Client: The target is a fumarylacetoacetate hydrolase family protein: MKIARFMVQGRTGYGVVIDETGIVEPTADFRSRHPDIRSVLAADATQALARDVAGRPAGFTLDAVMLLPPLAPENKLVCVGINYRKKYPLEGVPPPDPDHIIVFAKHHDAMVGHGEPLELPLGLAAESFDYEGEITLVIGKGGRHIARETALAHVAGCTILNDGSVRGWQKQSLHAGKNFARSGGCGPWIVTADEFGDLGQLSLTTRVNGELRQQTDVGQMIFQPDELIAYISHFTPLHPGDLIATGTPEGAGGSFSPPRFLKAGDHIEISVSGVGTLRNRVGA

The starting minibinder is: MMTDRQFKKFLKRLLRRLRKKGVSEENIEKVRAFIKTMWNDGQFYIIDHFAENEDELIKMILKALR

Consultant: All the structures and outcomes we discuss are computed predictions, not measurements.

Client: What does T37H+M60I do to the binder?

Consultant: Predicted affinity falls, so the starting design stays. Binder Thr37 originally rests against target Tyr88 and Ser255, and binder Met60 against target Val93. The mutant cannot be placed reliably on the target, so there are no new contacts to explain the loss.

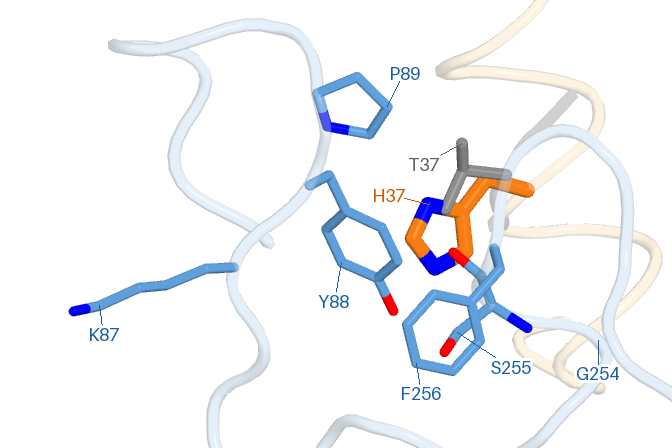
T37H beside target Tyr88 and Ser255, with the old side chain gray, the new one orange and target residues blue. Each close-up shows one of several predicted models, with close polar atoms joined by dashes; the text counts only contacts that most of the models share.

Client: How about M38F+Q43Y?

Consultant: The pair is predicted to be neutral and is not kept. In the binder's second helix, Phe38 retains methionine's contact with target Tyr88 and adds Lys86, which binder loop residue Tyr43 also meets. Other contacts shift, with binder Thr37 leaving target Tyr88, so gains and losses may cancel.

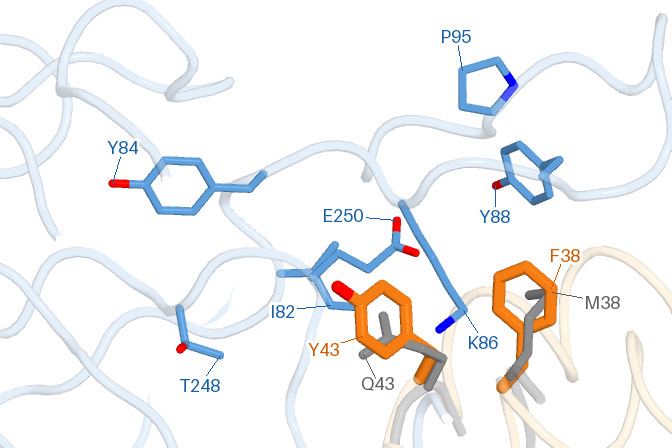
M38F+Q43Y with target Ile82, Lys86 and Tyr88.

Client: And M38I+I46A?

Consultant: Predicted affinity rises, making this the best design so far. Binder Ile38 touches target Pro95 as well as Tyr88. In the third helix, Ala46 only grazes the target, where isoleucine lay against its Ile82 and Pro95, and binder Tyr45 gains a hydrogen bond to the backbone of target Asp99. Less bulk may let the helices settle differently, but neither mutation can be credited alone.

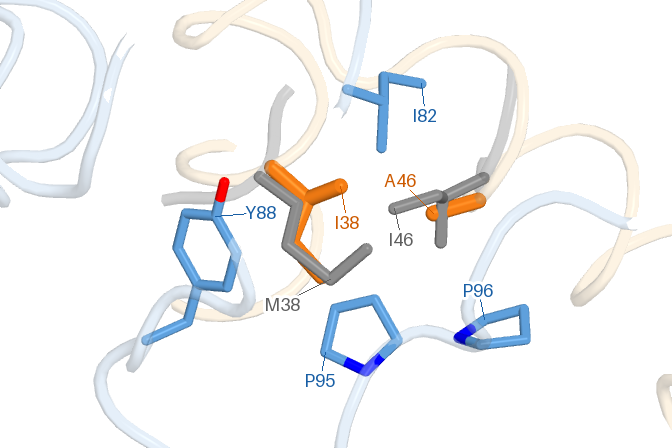
M38I+I46A with target Ile82, Tyr88 and Pro95.

Client: Building on that, what does F34E do?

Consultant: Predicted binding is weaker, and the mutation is dropped. Phe34, in the binder's second helix, lies against target Tyr88, Leu90 and Val93. Glutamate adds contact with target Pro89 and a hydrogen bond to the Leu90 backbone, but loses Val93. Placing a charge among these largely nonpolar residues probably costs more than the bond repays.

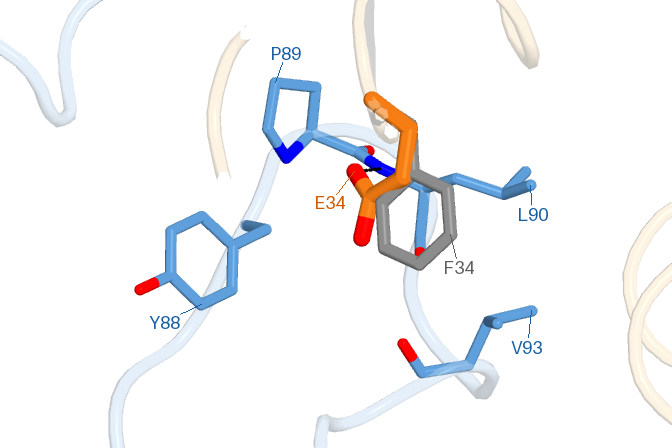
F34E among target Tyr88, Pro89, Leu90 and Val93.

Client: What happens with A33L+N40D?

Consultant: Predicted affinity falls, so neither is retained. Binder position 33 stays at the fringe of the interface. Binder Asp40 replaces asparagine's hydrogen bond to target Lys171 with a salt bridge but loses target Gly254, while binder Thr37 parts from target Pro89 and Ser255. The lost packing may outweigh the new charge pair.

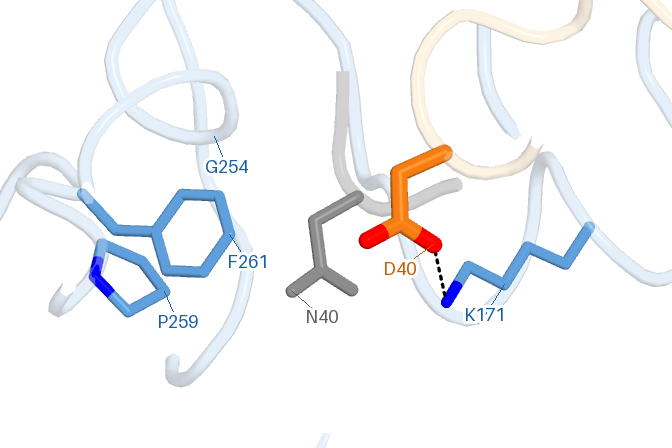
N40D with target Lys171 and Gly254.

Client: What about F34H?

Consultant: Predicted binding is much stronger, and F34H joins M38I+I46A in the best design so far. Binder His34 preserves phenylalanine's contacts with target Tyr88, Leu90 and Val93, and adds hydrogen bonds to the backbones of the latter two. Loops often leave backbone groups available for bonding, and histidine's ring nitrogens can engage them. Unlike glutamate, it does so with a flat, usually uncharged ring, which plausibly explains the gain.

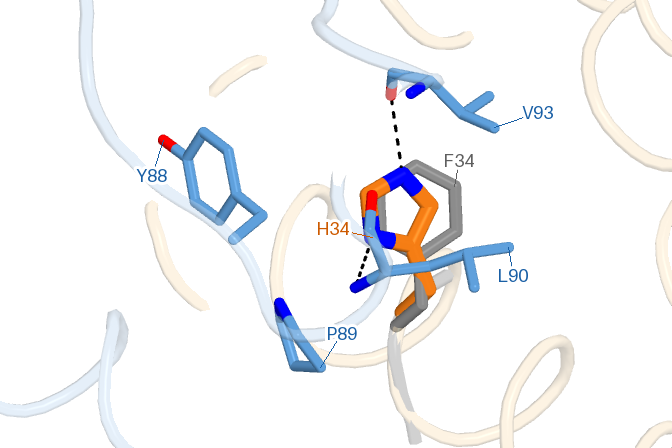
F34H among target Tyr88, Leu90 and Val93.

Client: How does D4E+E52R fare?

Consultant: Predicted affinity is about the same, and the pair is left out. Binder Asp4 only brushes target Lys171, and Glu4 has no lasting contact. Nor does binder position 52 with either charge, so both seem too peripheral to matter.

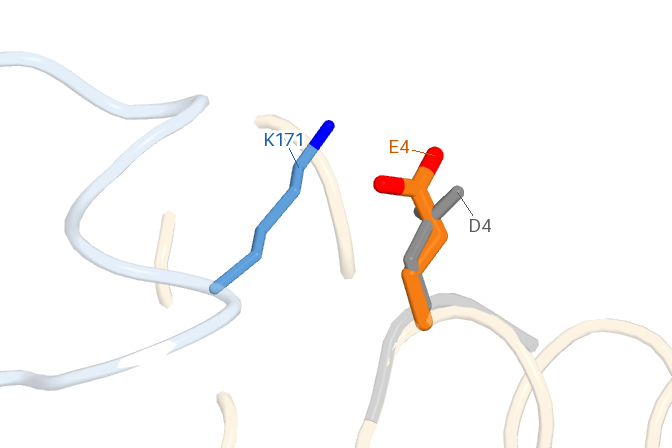
D4E with target Lys171.

Client: And H34F+E54P?

Consultant: Predicted affinity falls sharply, so binder His34 stays. Phenylalanine touches the same target residues but cannot form the backbone hydrogen bonds, which fits the earlier result. Binder Pro54 does not engage the target, though a proline could also disturb the fourth helix.

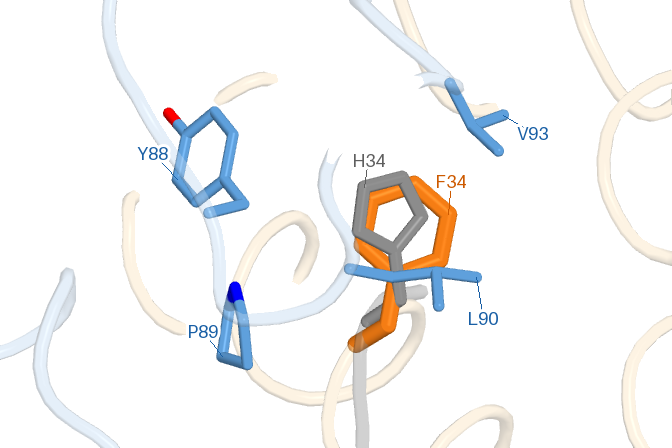
H34F among target Tyr88, Leu90 and Val93.

Client: What comes of W39H+I61A?

Consultant: Predicted binding is essentially unchanged, and neither is adopted. Binder His39 leans on target Lys171 as tryptophan does. Binder Ala61 gives up most of isoleucine's contact with target Val93, but binder Ala64 and Leu65 now reach target Leu90, perhaps compensating.

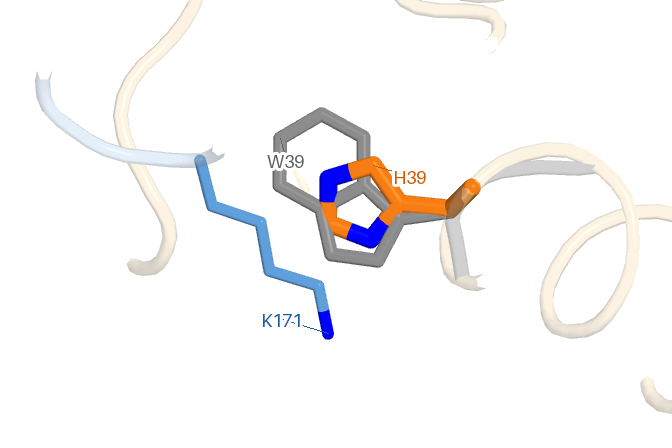
W39H beside target Lys171.

Client: What about D41S+F44L?

Consultant: This mutant is predicted to be strongly deleterious and is discarded. Binder Asp41 forms a salt bridge with target Lys86, hydrogen bonds to Tyr88 and fits against Gly254 and Ser255. Short, uncharged serine loses all of that. Binder Leu44 also loses phenylalanine's contact with target Gln170, keeping Lys171. The polar network looks important, although the two effects are not separated.

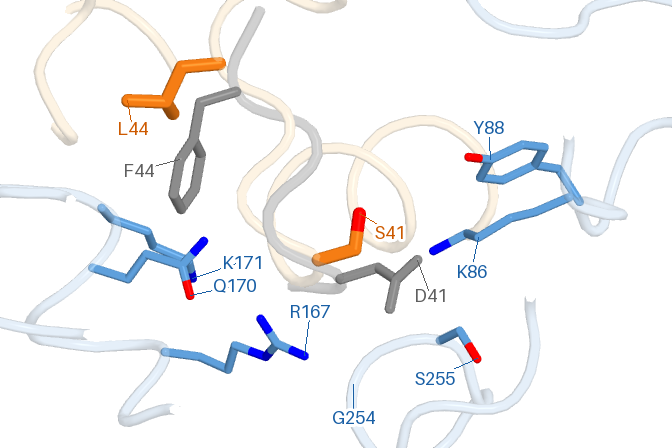
D41S+F44L with target Lys86, Tyr88, Gln170 and Lys171.

Client: What does F50W do?

Consultant: It is predicted to be neutral, so phenylalanine remains. Phe50, in the binder's third helix, covers target Pro95 and Pro96, a common pairing of aromatic and proline rings. Tryptophan extends to target Val93 and Pro94 as well, but the wider footprint brings no evident benefit.

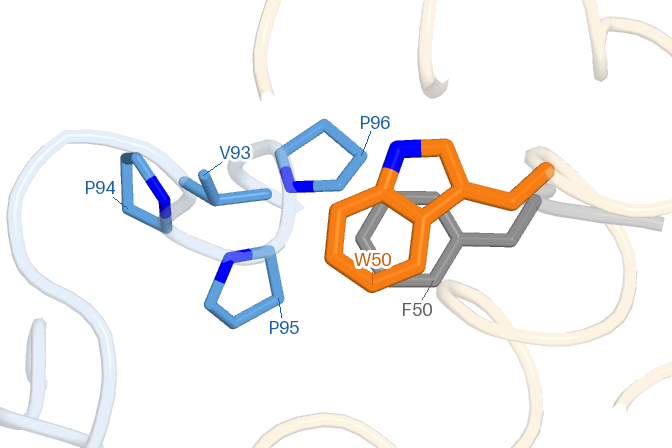
F50W along target Val93, Pro94, Pro95 and Pro96.

Client: And F50R+A64V?

Consultant: Predicted binding is far weaker, and both are dropped. Binder Arg50 exchanges the packing against the prolines for a hydrogen bond to the backbone of target Pro94. In the fourth helix, binder Val64 adds target Val93 to alanine's contact with Gly92. Losing the aromatic ring may be responsible, but valine's bulk and poorer fit to helices could contribute.

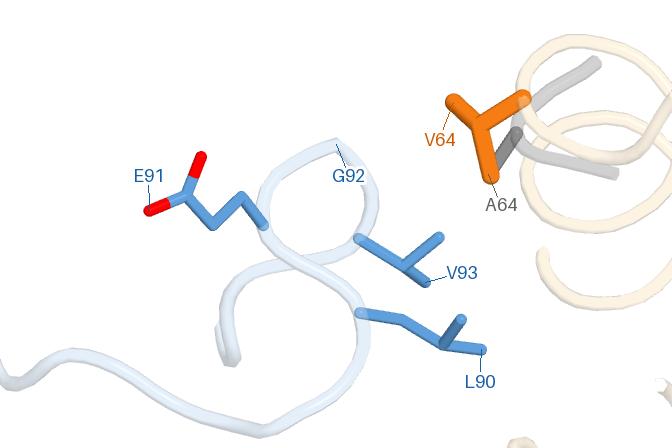
A64V beside target Gly92 and Val93.

Client: How does Q43N turn out?

Consultant: Predicted affinity hardly moves, and binder Gln43 stays. The shorter asparagine still touches target Ile82 but loses the hydrogen bond to Tyr88, suggesting that this bond is dispensable.

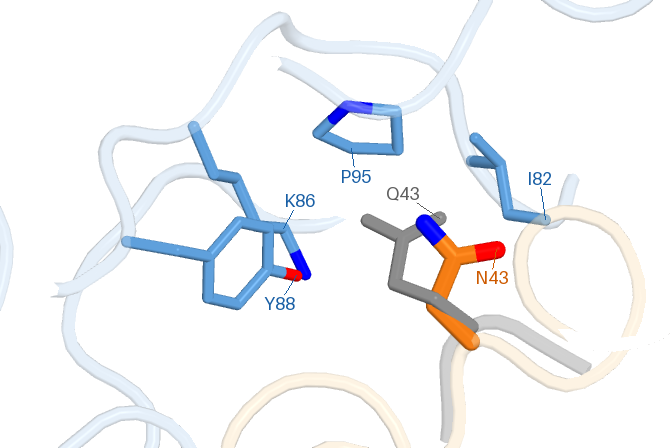
Q43N with target Ile82 and Tyr88.

Client: What about Q43W+M60L?

Consultant: Predicted affinity falls steeply, so the pair is rejected. Binder Trp43 keeps target Ile82 and reaches Pro95 but makes no hydrogen bond to Tyr88, while binder Leu60 meets target Val93 as methionine does. Since Q43N loses that bond harmlessly, crowding is a likelier cause, and binder Asp41 does lose its packing against target Tyr88. A cost from M60L remains possible.

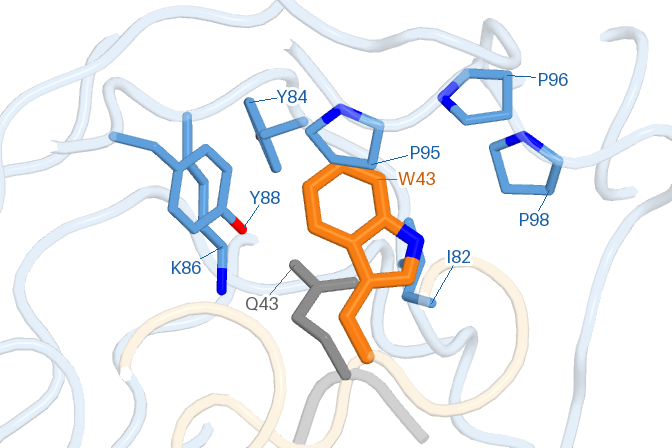
Q43W with target Ile82, Tyr88 and Pro95.

Client: And Q6E?

Consultant: The mutation is predicted to be neutral and is not carried forward. Neither side chain at this site in the binder's first helix touches the target consistently.

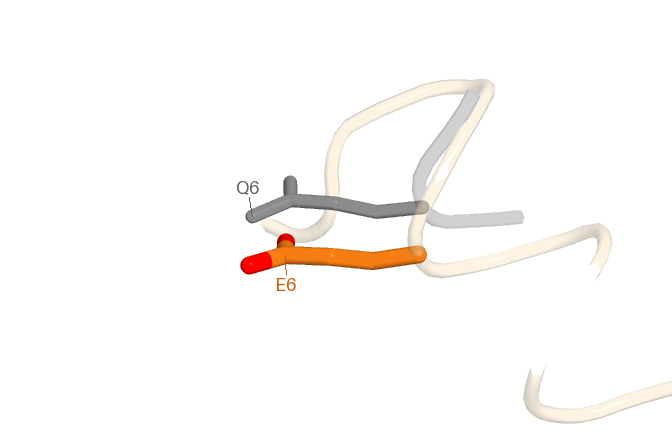
Q6E, with no target residue near enough to draw.

Client: How does A33L+I38E fare?

Consultant: It is predicted to be highly deleterious and is set aside. Binder Ile38 normally sits against target Tyr88, while binder Ala33 just skims target Pro89 and Ser257. The mutant has no dependable modelled arrangement, so its contacts offer no explanation. A charge at a hydrophobic site is a reasonable suspect, but A33L also appears in another mutant with weaker predicted binding.

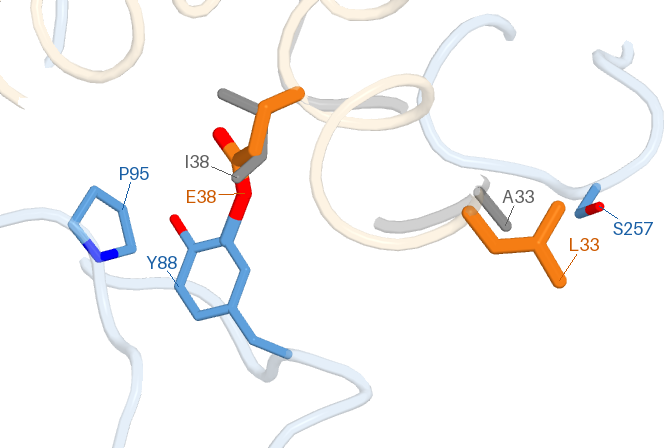
A33L+I38E with target Tyr88, Pro95 and Ser257.

Client: What does N40Q do?

Consultant: Predicted binding stays level, so binder Asn40 remains. The longer glutamine gives up the hydrogen bond to target Lys171, bonds instead to the backbones of target Gly254 and Phe256, and touches Pro259. It appears to be an even trade.

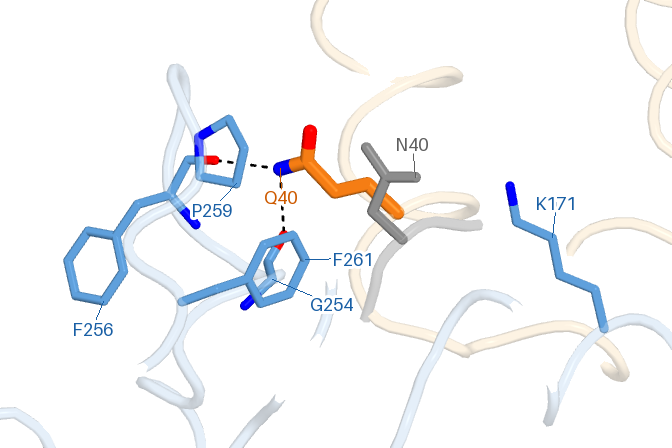
N40Q with target Lys171, Gly254, Phe256 and Pro259.

Client: Which design is best overall?

Consultant: The one carrying F34H+M38I+I46A, with much stronger predicted binding than the start and a confidently modelled interface. Its sequence is: MMTDRQFKKFLKRLLRRLRKKGVSEENIEKVRAHIKTIWNDGQFYAIDHFAENEDELIKMILKALR

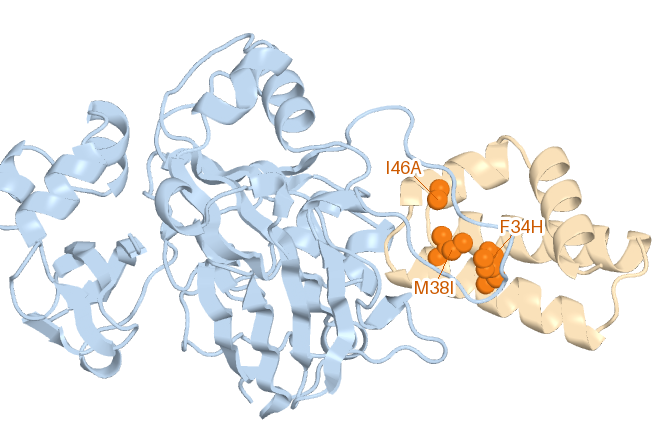
The final complex, with the target pale blue, the binder pale orange and the F34H+M38I+I46A side chains as orange spheres.

Client: So what does this target want from a binder?

Consultant: The predictions favor a binder that follows the target loop from Lys86 to Pro96, packing against its side chains and bonding to its backbone. The clearest preference is histidine at binder position 34, which does both. They also favor hydrophobic Ile38 paired with small Ala46 in the binder, facing target Tyr88 and Pro95 respectively.

On evidence from paired mutations, they favor keeping the binder's acidic Asp41 at target Lys86, its Phe44 at target Gln170 and Lys171, and an aromatic ring at its position 50 over target Pro95 and Pro96. Binder positions 39, 40, 43 and 61 tolerate some variation.

The predictions argue against glutamate at binder position 34 and, less certainly, against charges at 38 or 50 and tryptophan at 43. Here, a new hydrogen bond or salt bridge is not expected to help when it comes at the expense of existing packing.